Interviewer: A tryptophan sits in a loop of our target, right after a proline. The target is a mycothiol-dependent maleylpyruvate isomerase metal-binding domain-containing protein from Streptomycetaceae.

Its sequence is: MWGTLVGMTDTGTDANFRGRTPEEMELPLDLVERIRLVCRLLALPVAERSGAPGVQLRRDDPWRPGEVADHVTVSWGVTDELMDADEFRPVDTTNPSLYDATDMLEEALVRALRLGGLDVVRAEDTREWHVRRITGPSPLD

The starting minibinder, 69 residues long, is: MSAAKRAQFAERRLRDALQEFQWRLAHGDAGADLSPFSPEQVELFATITDEELAERLAEIRRRIEALEQ

Here is the predicted structure of the unmutated complex.
């Protein structure tokens, strides 16, 4: 419901679209590999494709083919099942939603990535987390 | 769920749709398969600027936040 009210239910955002892999999105693979390593060592689920549940690796801006992104945007995605269950719940309800837990999960993820030798900042305009570069040794070194 | 979180997910969905559109344009051999997109989406995504995207994302946020009030 809430997606319908803001035009977010255009058919391009429904379950018929699959996201792309970090490789298909031309993300910087050195960052992707380090993110995957940190997550694997902590048993954090990593989405195979953008939009799938778990740790999301996303391209932030409109894609220009052949141009490797200069950062990886990370976030925590929820399942379609959770989104469907909350679709008709009032936004101002006192009924808690597991969506709110994603803030805690993202905060923990960012701290783990920083400990894993990555520079992670919050973008001012989108307020999303950007992994920009490797700044420290691999946690396996 | 807070309105800010709902807005964040709605914004992500719009960005994901645009990226899928761009991927299909980049990887279509004899022409991109754009059948999953409406004609309105095709026109929008083919011409959207960074400023227009930001405006639409801001509108999504405003509408969702108004629902919380």
């Amino acid at each position: 419901m809430w997606g319908t009210l803001v035009g977010m239910t255009d058919t391009g955002t429904d379950a018929n679209f699959r996201g792309r892999t970090p490789e298909e999105m031309e993300l910087p693979l050195d960052l992707v590999e380090r993110i995957r390593l940190v997550c694997r060592l902590l048993a954090l689920p990593v989405a195979e494709r953008s939009g799938a549940p778990g740790v999301q690796l996303r391209r932030d801006d409109p894609w220009r083919p052949g141009e490797v992104a200069d950062h990886v945007t990370v976030s925590w995605g929820v399942t379609d099942e959770l989104m469907d269950a909350d679709e008709f719940r009032p936004v101002d309800t006192t009924n808690p939603s597991l969506y709110d837990a994603t803030d805690m999960l993202e905060e923990a993820l960012v701290r783990a990535l920083r400990l894993g030798g990555l520079d992670v900042v919050r973008a001012e305009d989108t307020r999303e987390w950007h992994v920009r570069r490797i700044t420290g040794p691999s946690p396996l070194d | 769920m807070s309105a800010a979180k709902r807005a964040q997910f709605a914004e992500r969905r719009l960005r994901d749709a645009l990226q899928e559109f761009q991927w299909r344009l980049a990887h279509g051999d004899a022409g991109a398969d754009l059948s999953p997109f409406s004609p309105e989406q095709v026109e929008l995504f083919a011409t959207i600027t960074d400023e227009e995207l930001a405006e639409r994302l801001a509108e999504i946020r405003r509408r969702i936040e108004a629902l919380e009030q």

How do the two meet?

Designer: That tryptophan is the target's W63, and the binder's first helix rests against it at one end while reaching target Y99 at the other. All the structures here are models, and every verdict on binding is a prediction drawn from them, with nothing measured. Each mutant is compared with the parent, the best design up to that point.

Interviewer: What happens with M to W at position 1?

Designer: The mutant is predicted to bind more weakly. The binder's M1 lies in the opening loop against target Y99, and with tryptophan there is no reliable pose. A rigid double ring may fit less easily than flexible methionine.

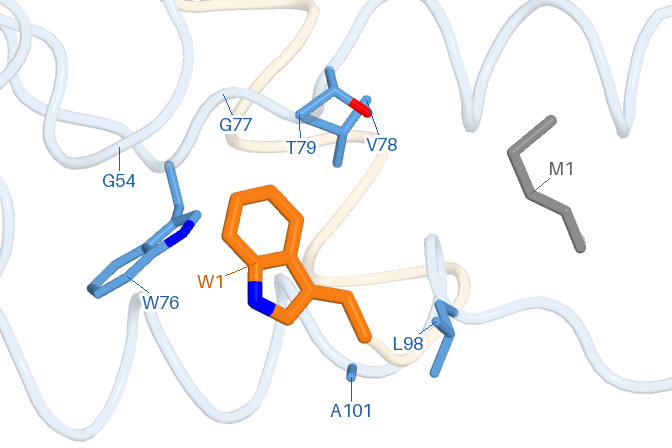
M to W at position 1, overlaid on the parent's pose near target W76, V78 and L98, with the old side chain gray, the new one orange and target residues blue. Dashes in these pictures mark polar contacts in a single prediction; the text goes by what most predictions agree on, which may be fewer bonds.

Interviewer: And R to F at position 6?

Designer: Weaker binding is predicted. From the first helix, R6 hydrogen-bonds to the backbone of target R89 and leans on V91. Phenylalanine cannot donate that bond, which may be why the model finds no convincing placement.

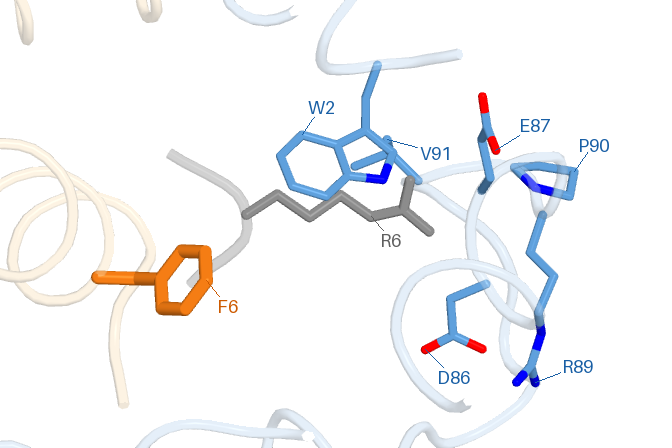
R to F at position 6, overlaid on the parent's pose beside target R89 and V91.

Interviewer: How about R to G at position 12 with P to Q at position 36?

Designer: This pair is predicted to bind more weakly. The binder's R12 forms salt bridges with target E106 and E128, despite lying close to positive R58, and its loop residue P36 touches target F17. The mutant's pose is uncertain. Glycine removes the charge and tends to loosen helices, but either swap could be responsible.

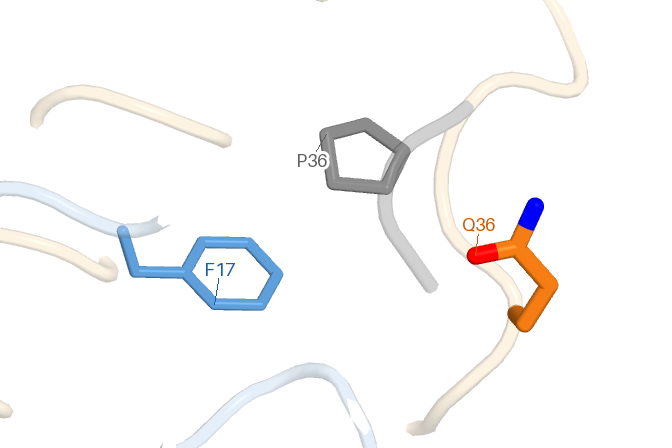
P to Q at position 36, overlaid on the parent's pose beside target F17.

Interviewer: What about L to F at position 18 and L to F at position 53?

Designer: The mutant is predicted to bind more tightly and becomes the parent. Binder L18 in the first helix rests on target P62, which L53 in the third only grazes. Neither phenylalanine keeps a consistent target contact, and the binder loses a hydrogen bond to W63's backbone and its contact with P65. The contacts don't explain this gain.

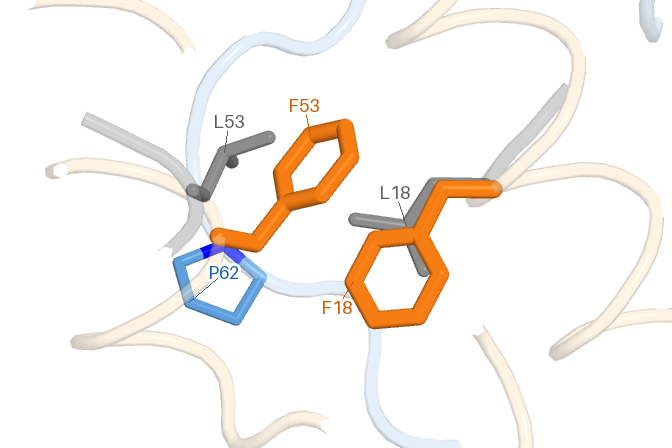
L to F at positions 18 and 53, with target P62.

Interviewer: Take W to Y at position 23 with V to I at position 42.

Designer: Predicted binding is about the same, so the parent stays. Tyrosine covers target R20, E24 and W63 as the tryptophan does, suggesting that a smaller aromatic ring can serve here. Position 42, in the second helix, has no regular target partner either way.

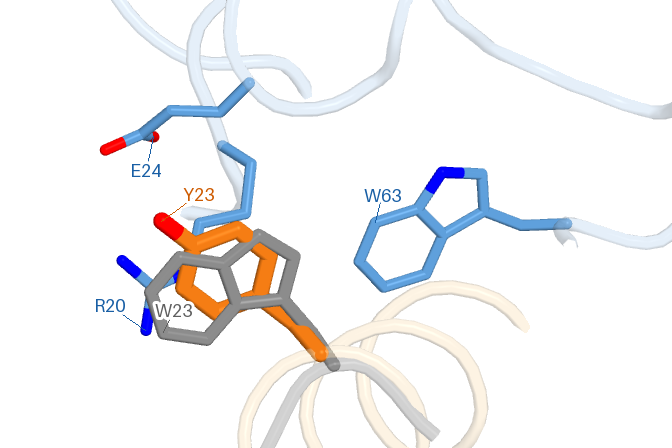
W to Y at position 23, with target R20, E24 and W63.

Interviewer: And F to Y at position 9 plus D to F at position 50?

Designer: That mutant is predicted to bind much more weakly. In the parent, F9 nestles against target V78 and Y99, while D50 in the third helix touches P62 and pairs with R64. No dependable pose emerges. Adding a hydroxyl to a greasy contact or removing the salt bridge could each be costly.

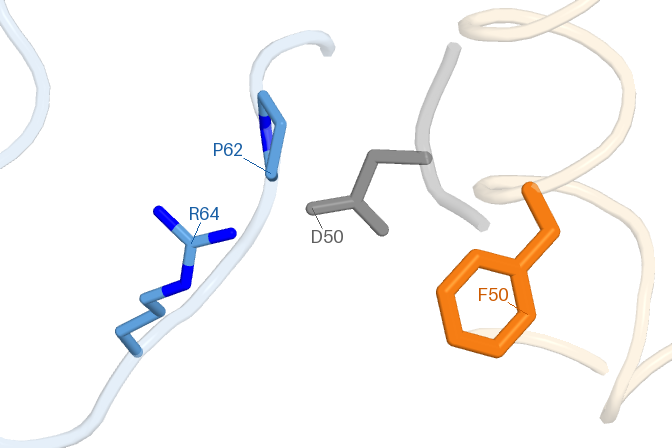
D to F at position 50, overlaid on the parent's pose beside target P62 and R64.

Interviewer: What comes of A to E at position 4, R to N at position 15 and A to Y at position 54?

Designer: Together they are predicted to bind more tightly, and all three carry forward. Neither alanine has a lasting target contact, whereas E4 forms a salt bridge with target R127 and Y54 lies on P62. N15 still touches target D60 but gives up arginine's salt bridge and backbone hydrogen bond. The pose shifts, bringing binder F18 onto P62 and pairing binder K5 with E106, so no single swap can take the credit.

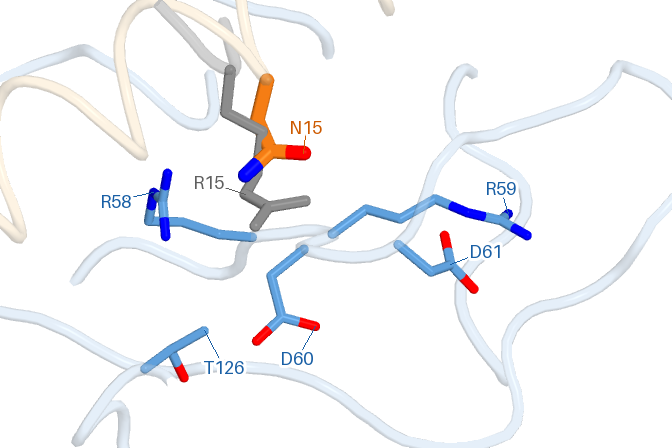
R to N at position 15, with target R58, R59, D60 and D61.

Interviewer: How does F to M at position 37 fare with S to Y at position 38?

Designer: It is predicted to bind far more weakly. Both sit in a binder loop, where F37 meets target F17 and S38 has no regular partner. The mutant cannot be placed with confidence. Losing the ring-to-ring contact may matter, or tyrosine may crowd the loop.

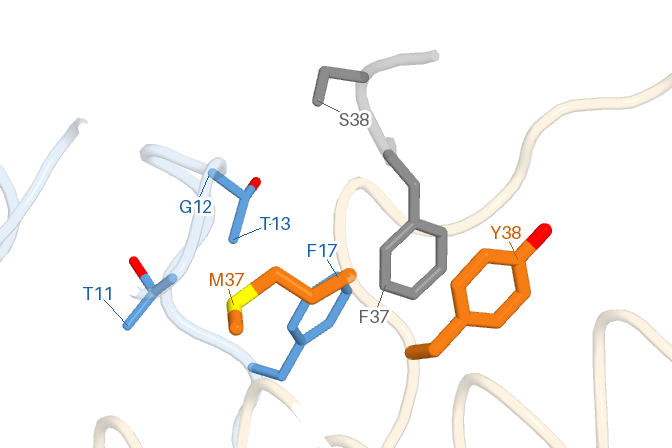
F to M at position 37 and S to Y at position 38, overlaid on the parent's pose near target T13 and F17.

Interviewer: What about F to I at position 9 and W to N at position 23?

Designer: Much weaker binding is predicted. Binder F9 now rests on target M83, and W23 spreads across R20, E24 and W63. Both swaps trade a broad ring for something smaller, and the pose becomes unreliable. Lost packing is plausible, though the two effects can't be separated.

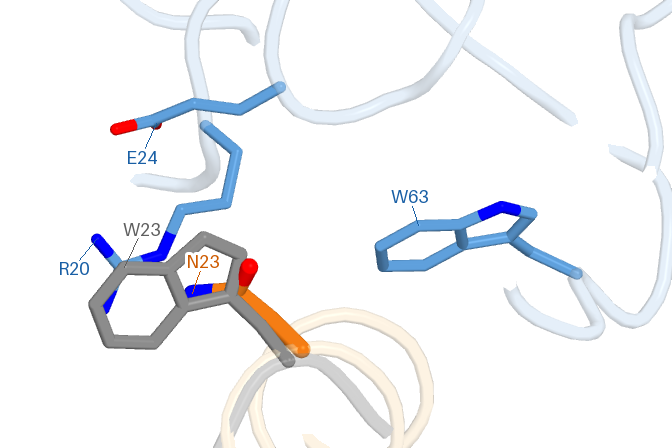
W to N at position 23, overlaid on the parent's pose beside target R20, E24 and W63.

Interviewer: Consider K to R at position 5 with F to L at position 53.

Designer: The mutant is predicted to bind far more weakly, with no trustworthy pose. Binder K5 lies along target Y99, hydrogen-bonds to T102 and pairs with D103 and E106, while F53 now touches P62. Arginine keeps the charge, but its wider tip may not fit, and leucine may cover the proline less well.

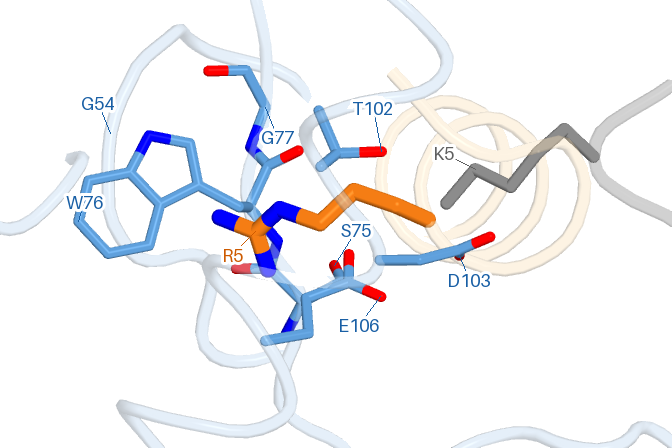
K to R at position 5, overlaid on the parent's pose near target T102, D103 and E106.

Interviewer: And R to Q at position 13, F to L at position 18 and W to Y at position 23?

Designer: This combination is predicted to bind much more weakly. Binder R13 only brushes the target around A15, whereas F18 rests on P62 and W23 on the W63 patch. The model settles on no clear pose. Since tyrosine at 23 is tolerated earlier, I suspect position 18 most.

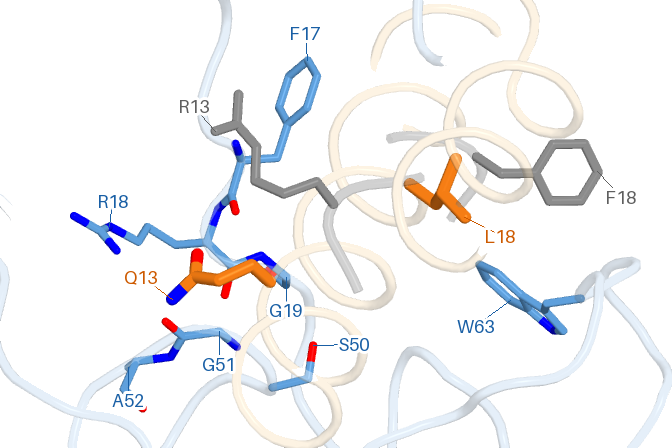
R to Q at position 13 and F to L at position 18, overlaid on the parent's pose near target F17 and W63.

Interviewer: What does F to E at position 18 do alone?

Designer: It is predicted to make binding far weaker, and no credible pose remains. An aromatic face stacks well against a proline such as target P62. Glutamate offers a charge that prefers water, so that packing is probably lost.

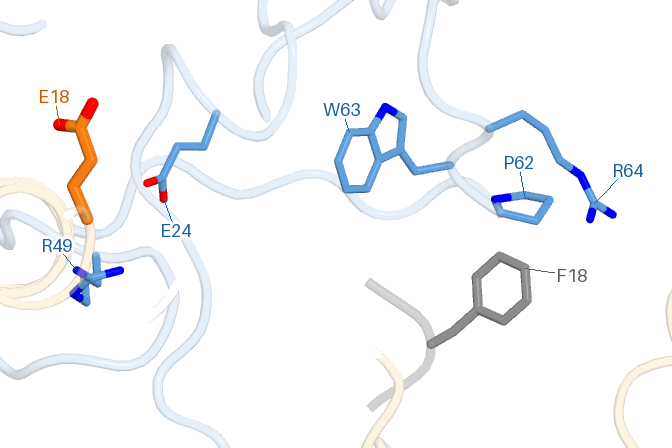
F to E at position 18, overlaid on the parent's pose near target P62, W63 and R64.

Interviewer: And F to L at position 18 with W to Y at position 23?

Designer: The mutant is predicted to bind much more weakly, again without a firm pose, so the earlier drop doesn't require the swap at 13. The parent's rings at 18 and 23 cover target P62 and W63. Leucine may be too little for the proline in this pose, though tyrosine could contribute.

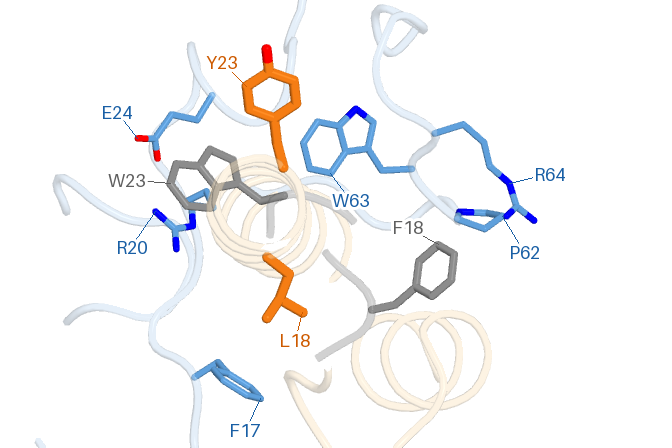
F to L at position 18 and W to Y at position 23, overlaid on the parent's pose near target E24, P62 and W63.

Interviewer: What about Q to N at position 19?

Designer: This mutant is predicted to bind more tightly and takes over as parent. Glutamine touches target W63 and hydrogen-bonds to R59's backbone. Asparagine instead bonds to the backbones of D61 and W63, and packs against M25 as well as W63. The shorter amide seems better matched to this loop, even though binder S2 loses its bond to D100 and R12 its bridge to E106.

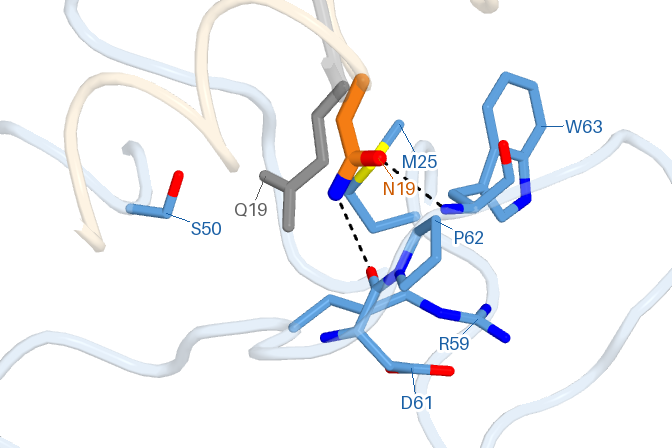
Q to N at position 19, with target M25, R59, D61 and W63.

Interviewer: How about L to F at position 14 with Q to R at position 22?

Designer: Tighter binding is predicted, and both swaps are kept. F14 reaches target M8, where leucine has no stable contact. Q22 simply rests on target W63, while R22 also bonds to its backbone and lies along R64, despite the shared charge. Binder R12 regains E106 as K5 loses it, and N15 now bonds to R58 and R59's backbone. Either swap, or both, may drive the gain.

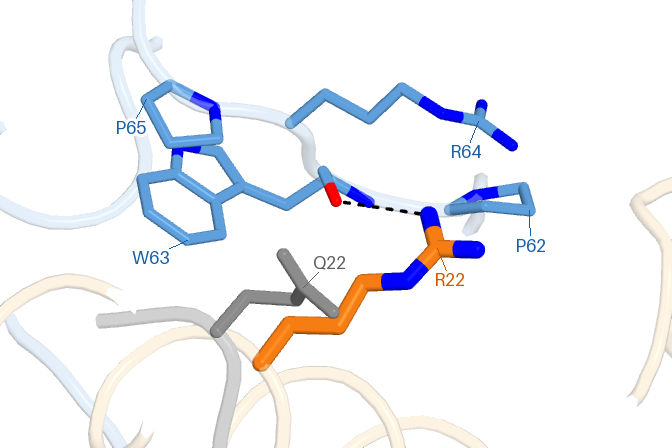
Q to R at position 22, with target P62, W63, R64 and P65.

Interviewer: Take R to Q at position 13 with W to Y at position 23.

Designer: Predicted binding hardly changes, and the parent stays. Q13 loses arginine's salt bridge to target E87, while Y23 keeps R20, E24 and W63 but misses M25. The pose shifts and binder A26 picks up P65, perhaps offsetting the losses.

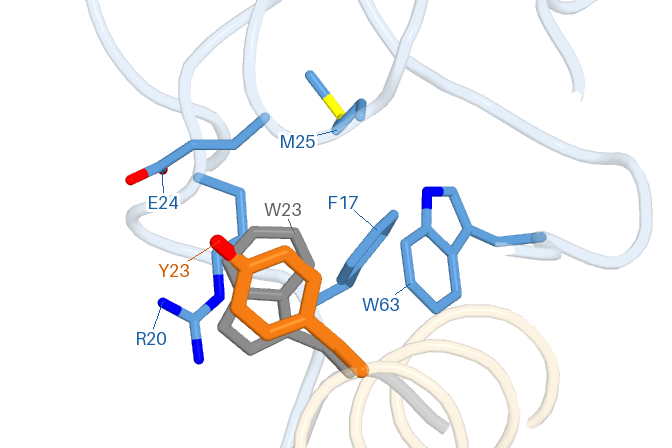
W to Y at position 23, with target R20, E24, M25 and W63.

Interviewer: And R to Q at position 13 with I to L at position 60?

Designer: That pair is predicted to bind far more weakly. The bridge to target E87 goes, and L60 in the third helix loses isoleucine's contact with target L5. As the pose shifts, binder R6, R12 and F14 lose V91, E106 and M8, respectively. Q13 is tolerated in the previous mutant, so leucine's different branching is the likelier cause.

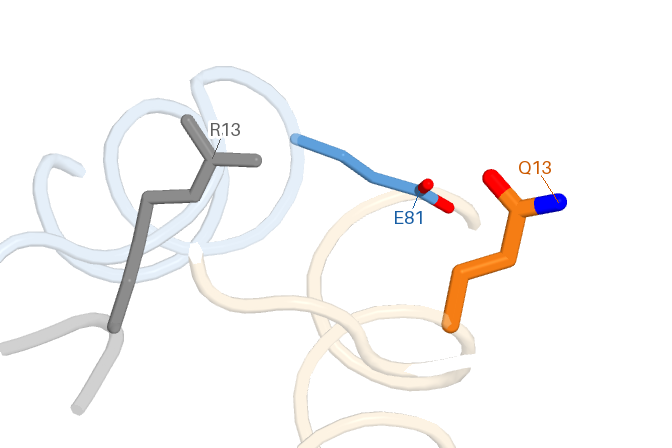
R to Q at position 13 near target E81, with the parent laid onto the mutant's pose.

Interviewer: What about R to Q at position 13, W to Y at position 23 and Q to E at position 41?

Designer: The mutant is predicted to bind about as tightly as the parent, which stays. Q13 again gives up target E87, and Y23 gives up M25. In the second helix, Q41 rests on target M8, which glutamate only skims. Binder A26 gains P65, but R6 and R12 lose polar links, so the contacts don't fully explain the tie.

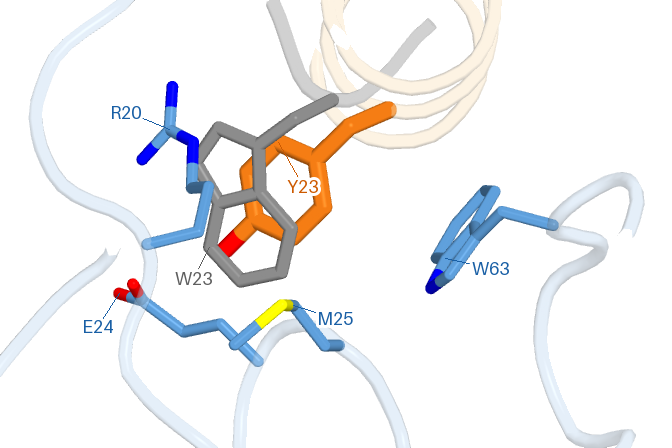
W to Y at position 23, shown against target R20, E24, M25 and W63.

Interviewer: Which design comes out best overall?

Designer: The parent that gains F14 and R22, and also carries E4, N15, F18, N19, F53 and Y54. It is predicted to bind far more tightly than the start, with a confidently modelled interface.

Its sequence is: MSAEKRAQFAERRFNDAFNEFRWRLAHGDAGADLSPFSPEQVELFATITDEEFYERLAEIRRRIEALEQ

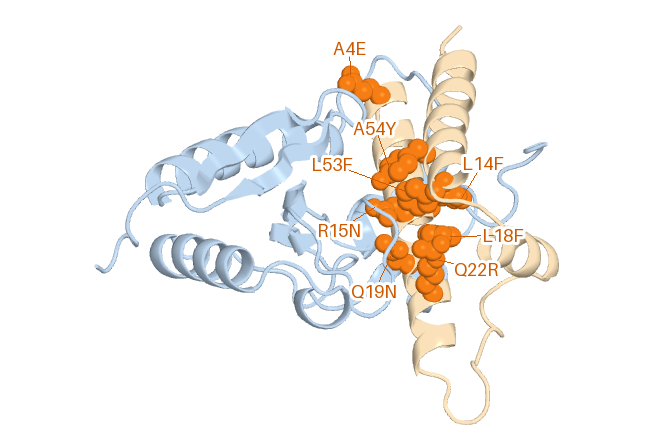
The final complex, with the target pale blue, the binder pale orange and side chains that differ from the start as orange spheres.

Interviewer: So what does this target want from a binder?

Designer: The predictions favor aromatic rings at binder positions 18, 53 and 54 around target P62, and tryptophan or tyrosine at 23 against W63. That loop's backbone suits hydrogen-bonding side chains, especially asparagine at 19, with N15 and R22 alongside. The favored design also keeps nonpolar M1, F9, F14 and I60 against target Y99, M83, M8 and L5, and R6 bonded to R89's backbone. Its charges complement the target's: K5 with D103, R12 with E106 and E128, E4 with R127, D16 with R58 and D50 with R64. The bridge from binder R13 looks dispensable.

The predictions disfavor tryptophan at 1, phenylalanine at 6 and glutamate at 18. Leucine at 18 or 60 and changes at 5, 9, 12, 50 or the 36 to 38 loop also look risky, though those appear only alongside other swaps.